Interviewer: The target is a Mycoplasma phosphoesterase: MKKILAISDNHGNKKIVDKILSIEEYDLAIHLGDSEFDSKWANSRFDYAVEGNNDFNGLPLEIKFTFEGLNFLIMHGHTRGIYVHNWDNLPIKIAKQENIDVLIHGHSHIPYIIEKQGVFTSCPGSTTIPRTSDGPTYSVYTIKNRKIYGEIKSIPML

The starting design is an 83-residue minibinder: SRAERERQIARLKRQSIAYQPKALRTEIAAERAEDPEEKRRLEDLLKEQDASLMFLANALYEGDPPTPEEVRRAEELDRQLAQ

Predicted starting complex, target first:
């Protein structure tokens, strides 16, 4: 059983990122963009990190990788047009078109997990500028026997 | 005092809950707006709402006693939400 920690859209709040990295157990850490820090900051903390629309750090816009027998595609999502009006359908379409098992993205600040039509899509939400009553969030994914499960985790306000 | 601190925390939590769906509605409206002037107005409003959310997240997460500036800003947010 392997765990992935995903953080997105911290918008310059490095304290919350470091706190989450200190309290969670994970085998892989990914950042889905809008850190607003340079690549040195991101690469010292995350195994994979992508560039968001508010970043000027030269990180890849998209990353494909294989982990625990699943094909992943990660992105911030702005370059594919993922936004607040299509977060629940466009990522599924992209994952199917790319023949990807798992697509994880940022940008919308709307945390979710959808498993539908043979693909798994998710957004961790924002640690800092939430768009839903979930408040500030991040996500953890667990992989066992080539199956992925996810949890959106709320950052407690005090 | 402890009681004053608890009252401020409750205020900040209430404000955060109120601003989160408001920002989402503003963002959807800005995305759908066809008039460039109205779109810019909504985008500017969203920037203000996001600044308020960032303030609230930091004030709640930091855990320190509120500064006088944080108290004044929380009072301003109450007035804005009452509109």
């Amino acid at each position: 059983m392997k765990k992935i920690l995903a953080i997105s859209d911290n918008h310059g709040n490095k304290k919350i990122v470091d706190k989450i990295l200190s309290i969670e157990e994970y085998d892989l850490a990914i950042h889905l963009g809008d850190s607003e820090f340079d690549s040195k900051w991101a690469n010292s903390r995350f195994d994979y990190a992508v560039e968001g629309n508010n970043d000027f750090n030269g990180l890849p816009l998209e990353i494909k990788f294989t982990f625990e027998g699943l094909n992943f595609l990660i992105m911030h999502g702005h370059t594919r047009g993922i936004y607040v009006h299509n977060w629940d359908n466009l990522p599924i379409k992209i994952a199917k078109q790319e023949n990807i098992d798992v697509l994880i993205h940022g940008h919308s600040h709307i945390p979710y997990i959808i498993e539908k039509q043979g693909v798994f899509t998710s957004c961790p939400g924002s640690t800092t500028i939430p768009r839903t009553s979930d408040g500030p969030t991040y996500s953890v994914y667990t992989i066992k026997n080539r199956k992925i499960y996810g949890e959106i985790k709320s950052i407690p306000m005090l | 005092s402890r009681a004053e601190r608890e009252r401020q925390i409750a205020r900040l939590k209430r404000q955060s809950i109120a601003y989160q769906p408001k920002a989402l509605r503003t963002e959807i409206a800005a995305e759908r707006a066809e008039d460039p002037e109205e779109k810019r107005r909504l985008e500017d409003l969203l920037k203000e709402q996001d600044a308020s959310l960032m303030f609230l997240a930091n004030a709640l997460y930091e855990g320190d006693p509120p500064t006088p500036e944080e108290v004044r800003r929380a009072e301003e947010l109450d007035r804005q939400l009452a509109q």

Where does it sit?

Designer: Its first two helices lie mostly against target loops. The target's stretch from Thr128 to Thr132 offers hydrophobic Ile129 and positively charged Arg131, with further patches around Val84, Ile16 and Met157. The structures are model-generated, and every effect on binding is computed from them rather than measured.

Interviewer: Would proline in place of Ile9, with aspartate in place of Tyr61, count as affinity maturation?

Designer: No, predicted affinity erodes severely. Ile9 in helix 1 rests on the target's Leu158, and Tyr61 in helix 2 on its Ile16 and Ile155. The variant has no reliable placement. Proline may disrupt the helix, and aspartate suits a hydrophobic patch poorly, but their effects can't be separated.

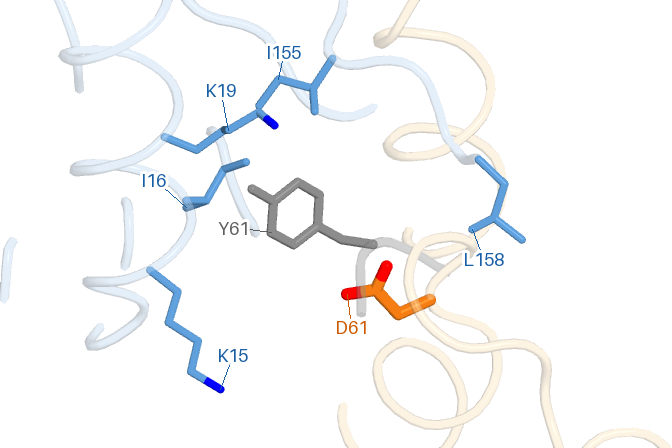
Aspartate (orange) in place of Tyr61 (gray), overlaid on the earlier pose, with target residues including Ile16 and Ile155 in blue. Dashes in these pictures mark polar contacts in a single prediction; some don't hold up in repeat predictions, and the text doesn't count them.

Interviewer: Would alanine in place of Glu27, with arginine in place of Met54, bind better or worse than the start?

Designer: Better, by prediction, so both carry forward. In helix 1, Ala27 keeps the target's Val84 but gives up a hydrogen bond to Tyr83 and a salt bridge to Arg131. In helix 2, Arg54 retains methionine's contacts with the target's Thr128 and Ile129, adding a salt bridge to Glu36 and a hydrogen bond to the His11 backbone. Those additions plausibly help, though neither change appears alone.

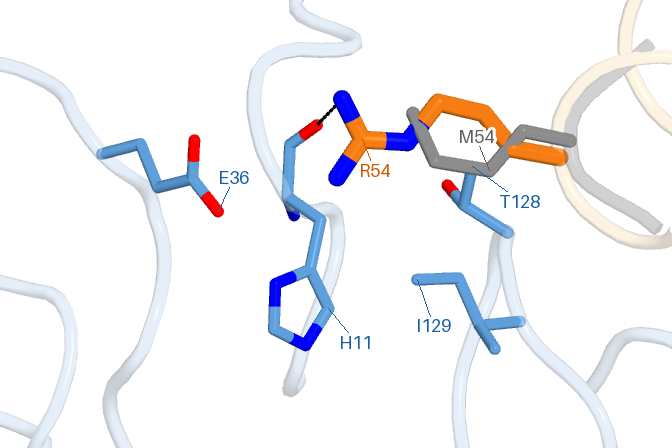
Arginine in place of Met54, with target His11, Glu36, Thr128 and Ile129.

Interviewer: Building on that, is binding diminished with methionine in place of Ile9?

Designer: No, predicted binding is about level, and Ile9 stays. Methionine loses contact with the target's Leu158, while the binder's Leu60 gains a backbone hydrogen bond to it. The binder's Tyr61 trades target Ile16 for Pro136. These shifts may cancel.

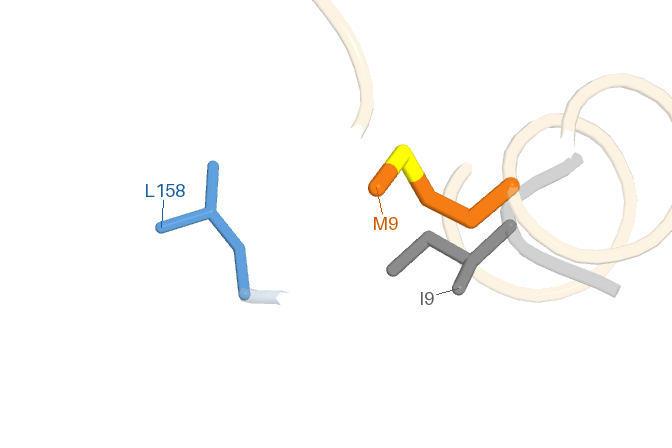
Methionine in place of Ile9, with target Leu158.

Interviewer: True or false: proline in place of Leu24, with phenylalanine in place of Arg54, changes binding very little.

Designer: False; modelled binding deteriorates sharply, leaving no dependable pose. Leu24 in helix 1 nestles against the target's Val84, Ile110 and Arg131. Proline probably distorts that helix, while phenylalanine cannot reproduce arginine's polar bonds. Either could be responsible.

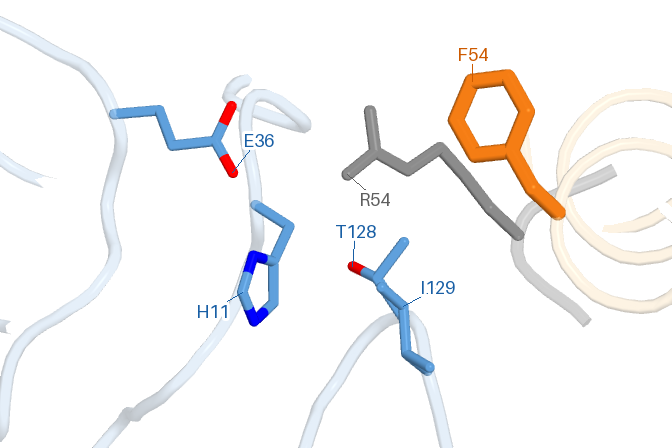
Phenylalanine in place of Arg54, overlaid on the earlier pose, with target His11, Glu36, Thr128 and Ile129.

Interviewer: Would glutamate in place of Asp50, with methionine in place of Leu60, mature affinity?

Designer: No, computed affinity falls a long way. Both helix 2 positions keep their partners: residue 50 still touches the target's Ile129 and pairs with its Arg131, and residue 60 still meets its Met157. The contacts don't explain the loss.

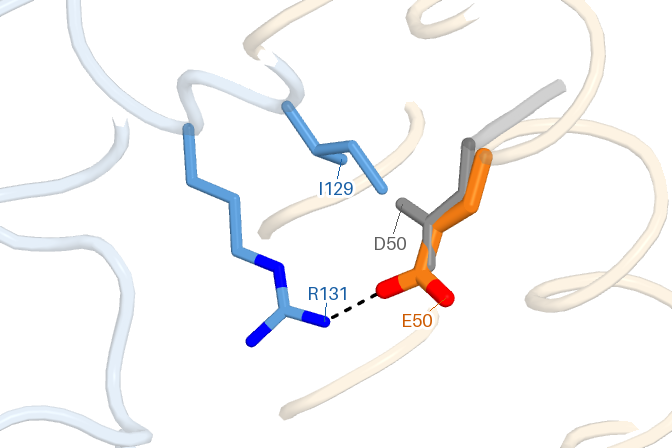
Glutamate in place of Asp50, with target Ile129 and Arg131.

Interviewer: Would lysine in place of Pro21 bind better or worse than the best design so far?

Designer: Neither; the prediction is about the same, so proline stays. Pro21 in helix 1 only grazes the target's Arg131, and lysine finds no lasting partner. Nearby packing rearranges with no apparent net benefit.

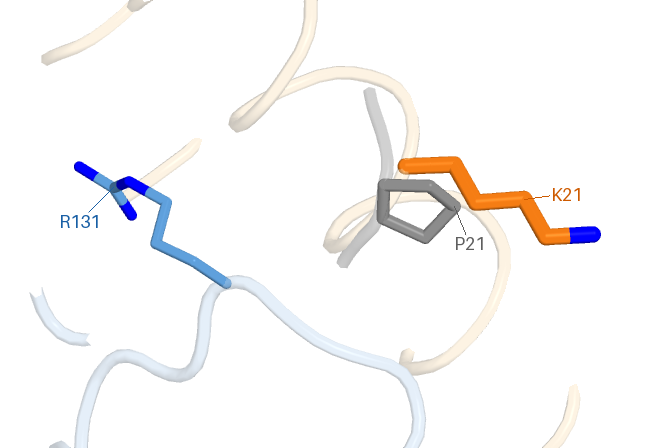
Lysine in place of Pro21, with target Arg131.

Interviewer: Is binding diminished with glutamate in place of Leu53?

Designer: Yes, predicted binding is diminished. Both side chains reach from helix 2 to the target's Ile129, but a charged carboxylate is probably a poorer neighbour for that hydrocarbon.

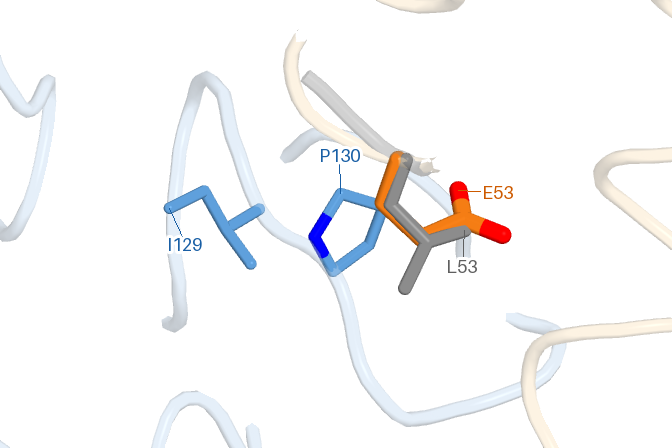
Glutamate in place of Leu53, with target Ile129 and Pro130.

Interviewer: True or false: methionine in place of Asp50 makes little difference.

Designer: False; expected binding deteriorates greatly, and the binder's placement becomes uncertain. Methionine cannot form aspartate's salt bridge with the target's Arg131, which suggests that pairing matters.

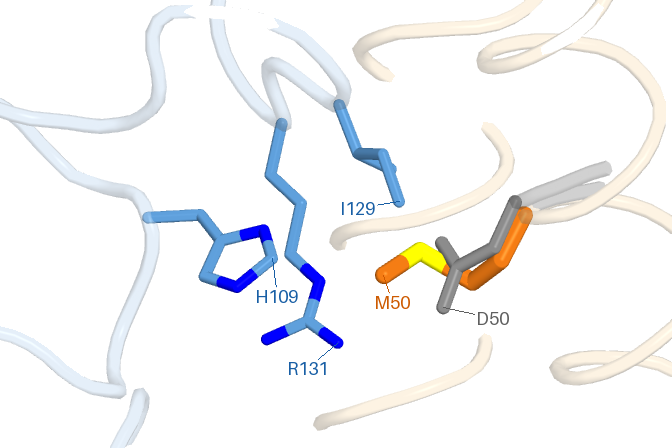
Methionine in place of Asp50, with target His109, Ile129 and Arg131.

Interviewer: Would asparagine in place of Gln20, with lysine in place of Ala57, be affinity-maturing?

Designer: No, predicted affinity erodes heavily, and no convincing pose emerges. Gln20 in helix 1 lies against the target's Pro130 and Arg131, and Ala57 in helix 2 against its Thr128. Lysine may crowd a snug spot, and asparagine is less favorable in helices, but neither is isolated.

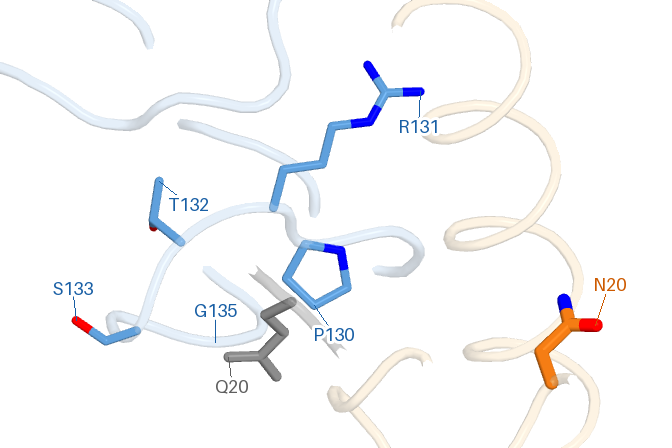
Asparagine in place of Gln20, overlaid on the earlier pose, with target Pro130, Arg131 and Thr132.

Interviewer: Would the variant with glycine in place of Tyr61 bind better or worse?

Designer: Worse, in the model. Position 61 loses the target's Ile16 and Ile155, the pose shifts, and the binder's Arg54 leaves target Thr128. The ring seems to steady this end of helix 2.

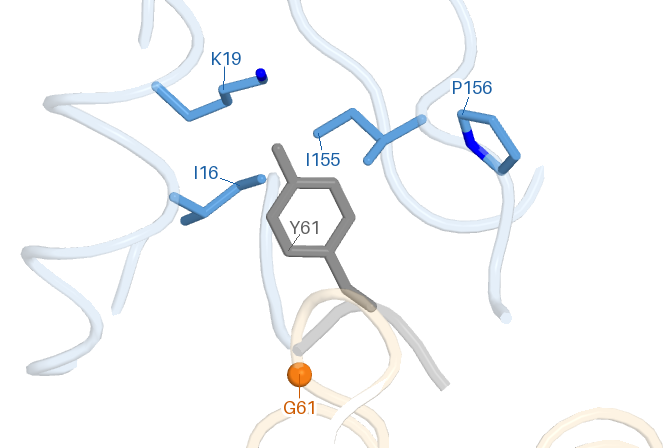
Glycine in place of Tyr61, with target Ile16, Lys19, Ile155 and Pro156.

Interviewer: Is binding diminished by threonine in place of Glu31, with leucine in place of Asp50?

Designer: Yes, predicted binding drops steeply, with no trustworthy docking. Glu31 in helix 1 normally leans on the target's Tyr83 and His85. Losing Asp50's salt bridge could be enough, judging by the methionine variant, though threonine may contribute.

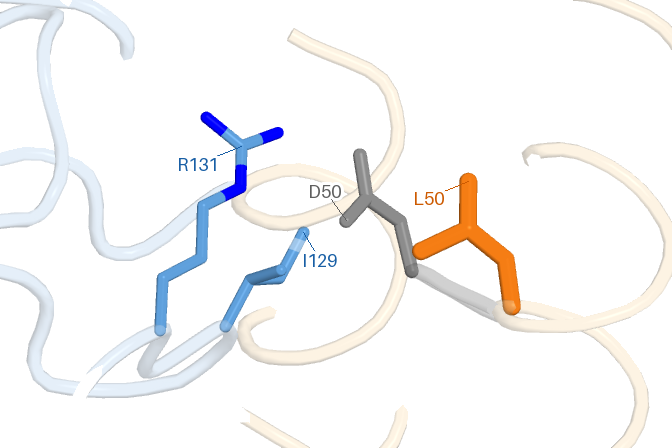
Leucine in place of Asp50, overlaid on the earlier pose, with target Ile129 and Arg131.

Interviewer: True or false: alanine in place of Glu62 leaves binding much as it is.

Designer: False; computed binding improves, making this the best design so far. Glu62, in the loop after helix 2, touches the target's Lys15, though their starting salt bridge is already absent. Alanine merely brushes the target's Lys15 and Leu158, so the contacts offer no clear reason for the gain.

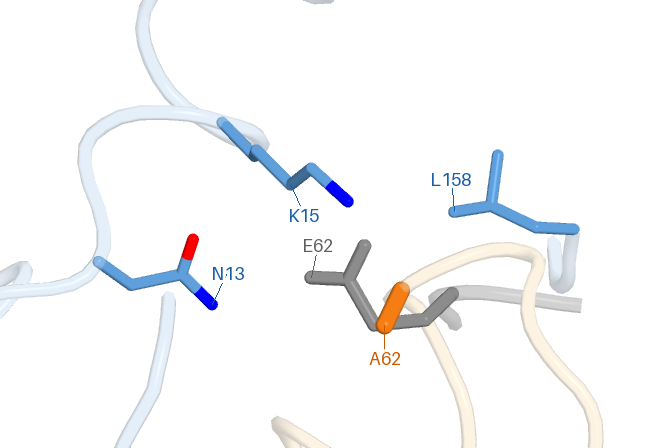
Alanine in place of Glu62, with target Asn13, Lys15 and Leu158.

Interviewer: Would valine in place of Leu53 mature affinity?

Designer: No, it erodes predicted affinity. Valine keeps the target's Ile129 and even adds Pro130. Its shorter, beta-branched side chain may fill the space less well or suit the helix less.

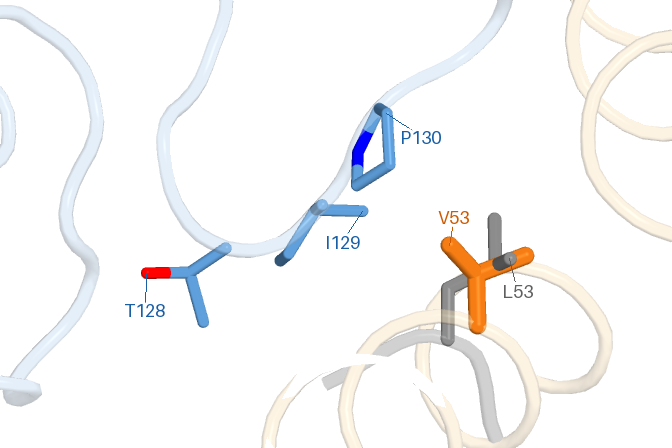
Valine in place of Leu53, with target Thr128, Ile129 and Pro130.

Interviewer: Would histidine in place of Leu46 bind better or worse?

Designer: Far worse, by prediction. Leu46 in helix 2 only skims the target's Tyr83 and Arg131. Histidine hydrogen-bonds to that arginine, and the binder's Lys13 gains a hydrogen bond to the backbone of target Leu158. These added contacts leave the decline unexplained.

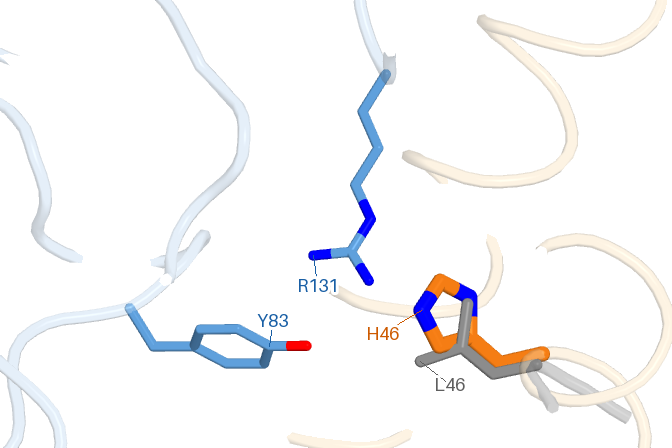
Histidine in place of Leu46, with target Tyr83 and Arg131.

Interviewer: Is binding diminished with alanine in place of Gln20 and aspartate in place of Glu75?

Designer: No, modelled binding is enhanced, and both are kept. Ala20 still meets the target's Pro130, Arg131 and Thr132. The binder's Ile17, Pro21 and Ala23 gain contacts with target Ser133, Thr132 and Arg131 respectively, while its Lys13 and Leu60 leave target Met157. A small, helix-friendly residue may let helix 1 settle closer. Position 75 in helix 3 has no steady target contact either way, but its contribution can't be excluded.

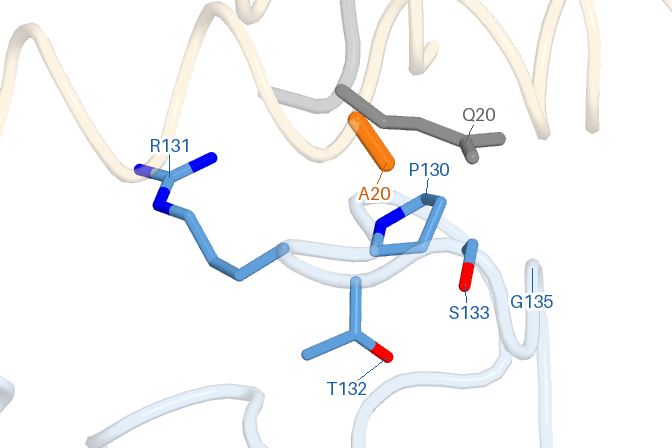
Alanine in place of Gln20, with target Pro130, Arg131, Thr132 and Ser133.

Interviewer: Which design is best overall?

Designer: The one carrying Ala20, Ala27, Arg54, Ala62 and Asp75, predicted to bind far better than the start, with a confidently modelled interface: SRAERERQIARLKRQSIAYAPKALRTAIAAERAEDPEEKRRLEDLLKEQDASLRFLANALYAGDPPTPEEVRRADELDRQLAQ

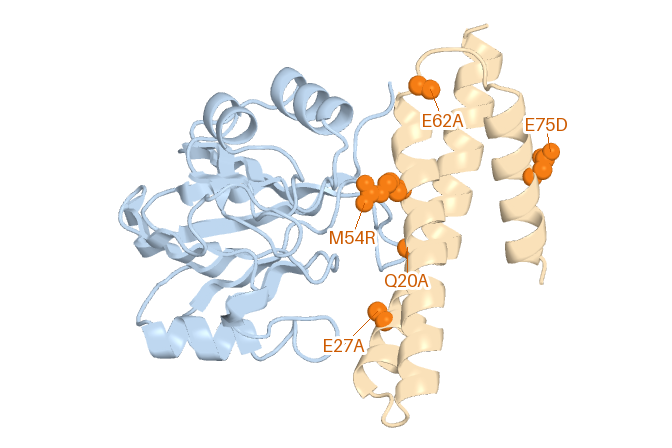
The final complex, with the target pale blue, the binder pale orange and side chains that differ from the start as orange spheres.

Interviewer: What does this target want from a binder?

Designer: The predictions favor close packing around its Ile129 and Arg131 loop. On binder helix 2, that means aspartate at 50 for target Arg131, leucine at 53 for Ile129, arginine at 54 for Glu36 and His11, and tyrosine at 61 for Ile16 and Ile155. On helix 1, they favor alanine at 20 against that loop, with Leu24 and Ala27 against target Val84. Support for positions 20, 24, 27 and 54 comes only from paired changes, whereas alanine at 62 is favored on its own.

They argue against hydrophobic replacements for the binder's Asp50, glutamate or valine at 53, histidine at 46 and glycine at 61. Paired changes also cast doubt on glutamate at 50, lysine at 57 and new prolines in helix 1.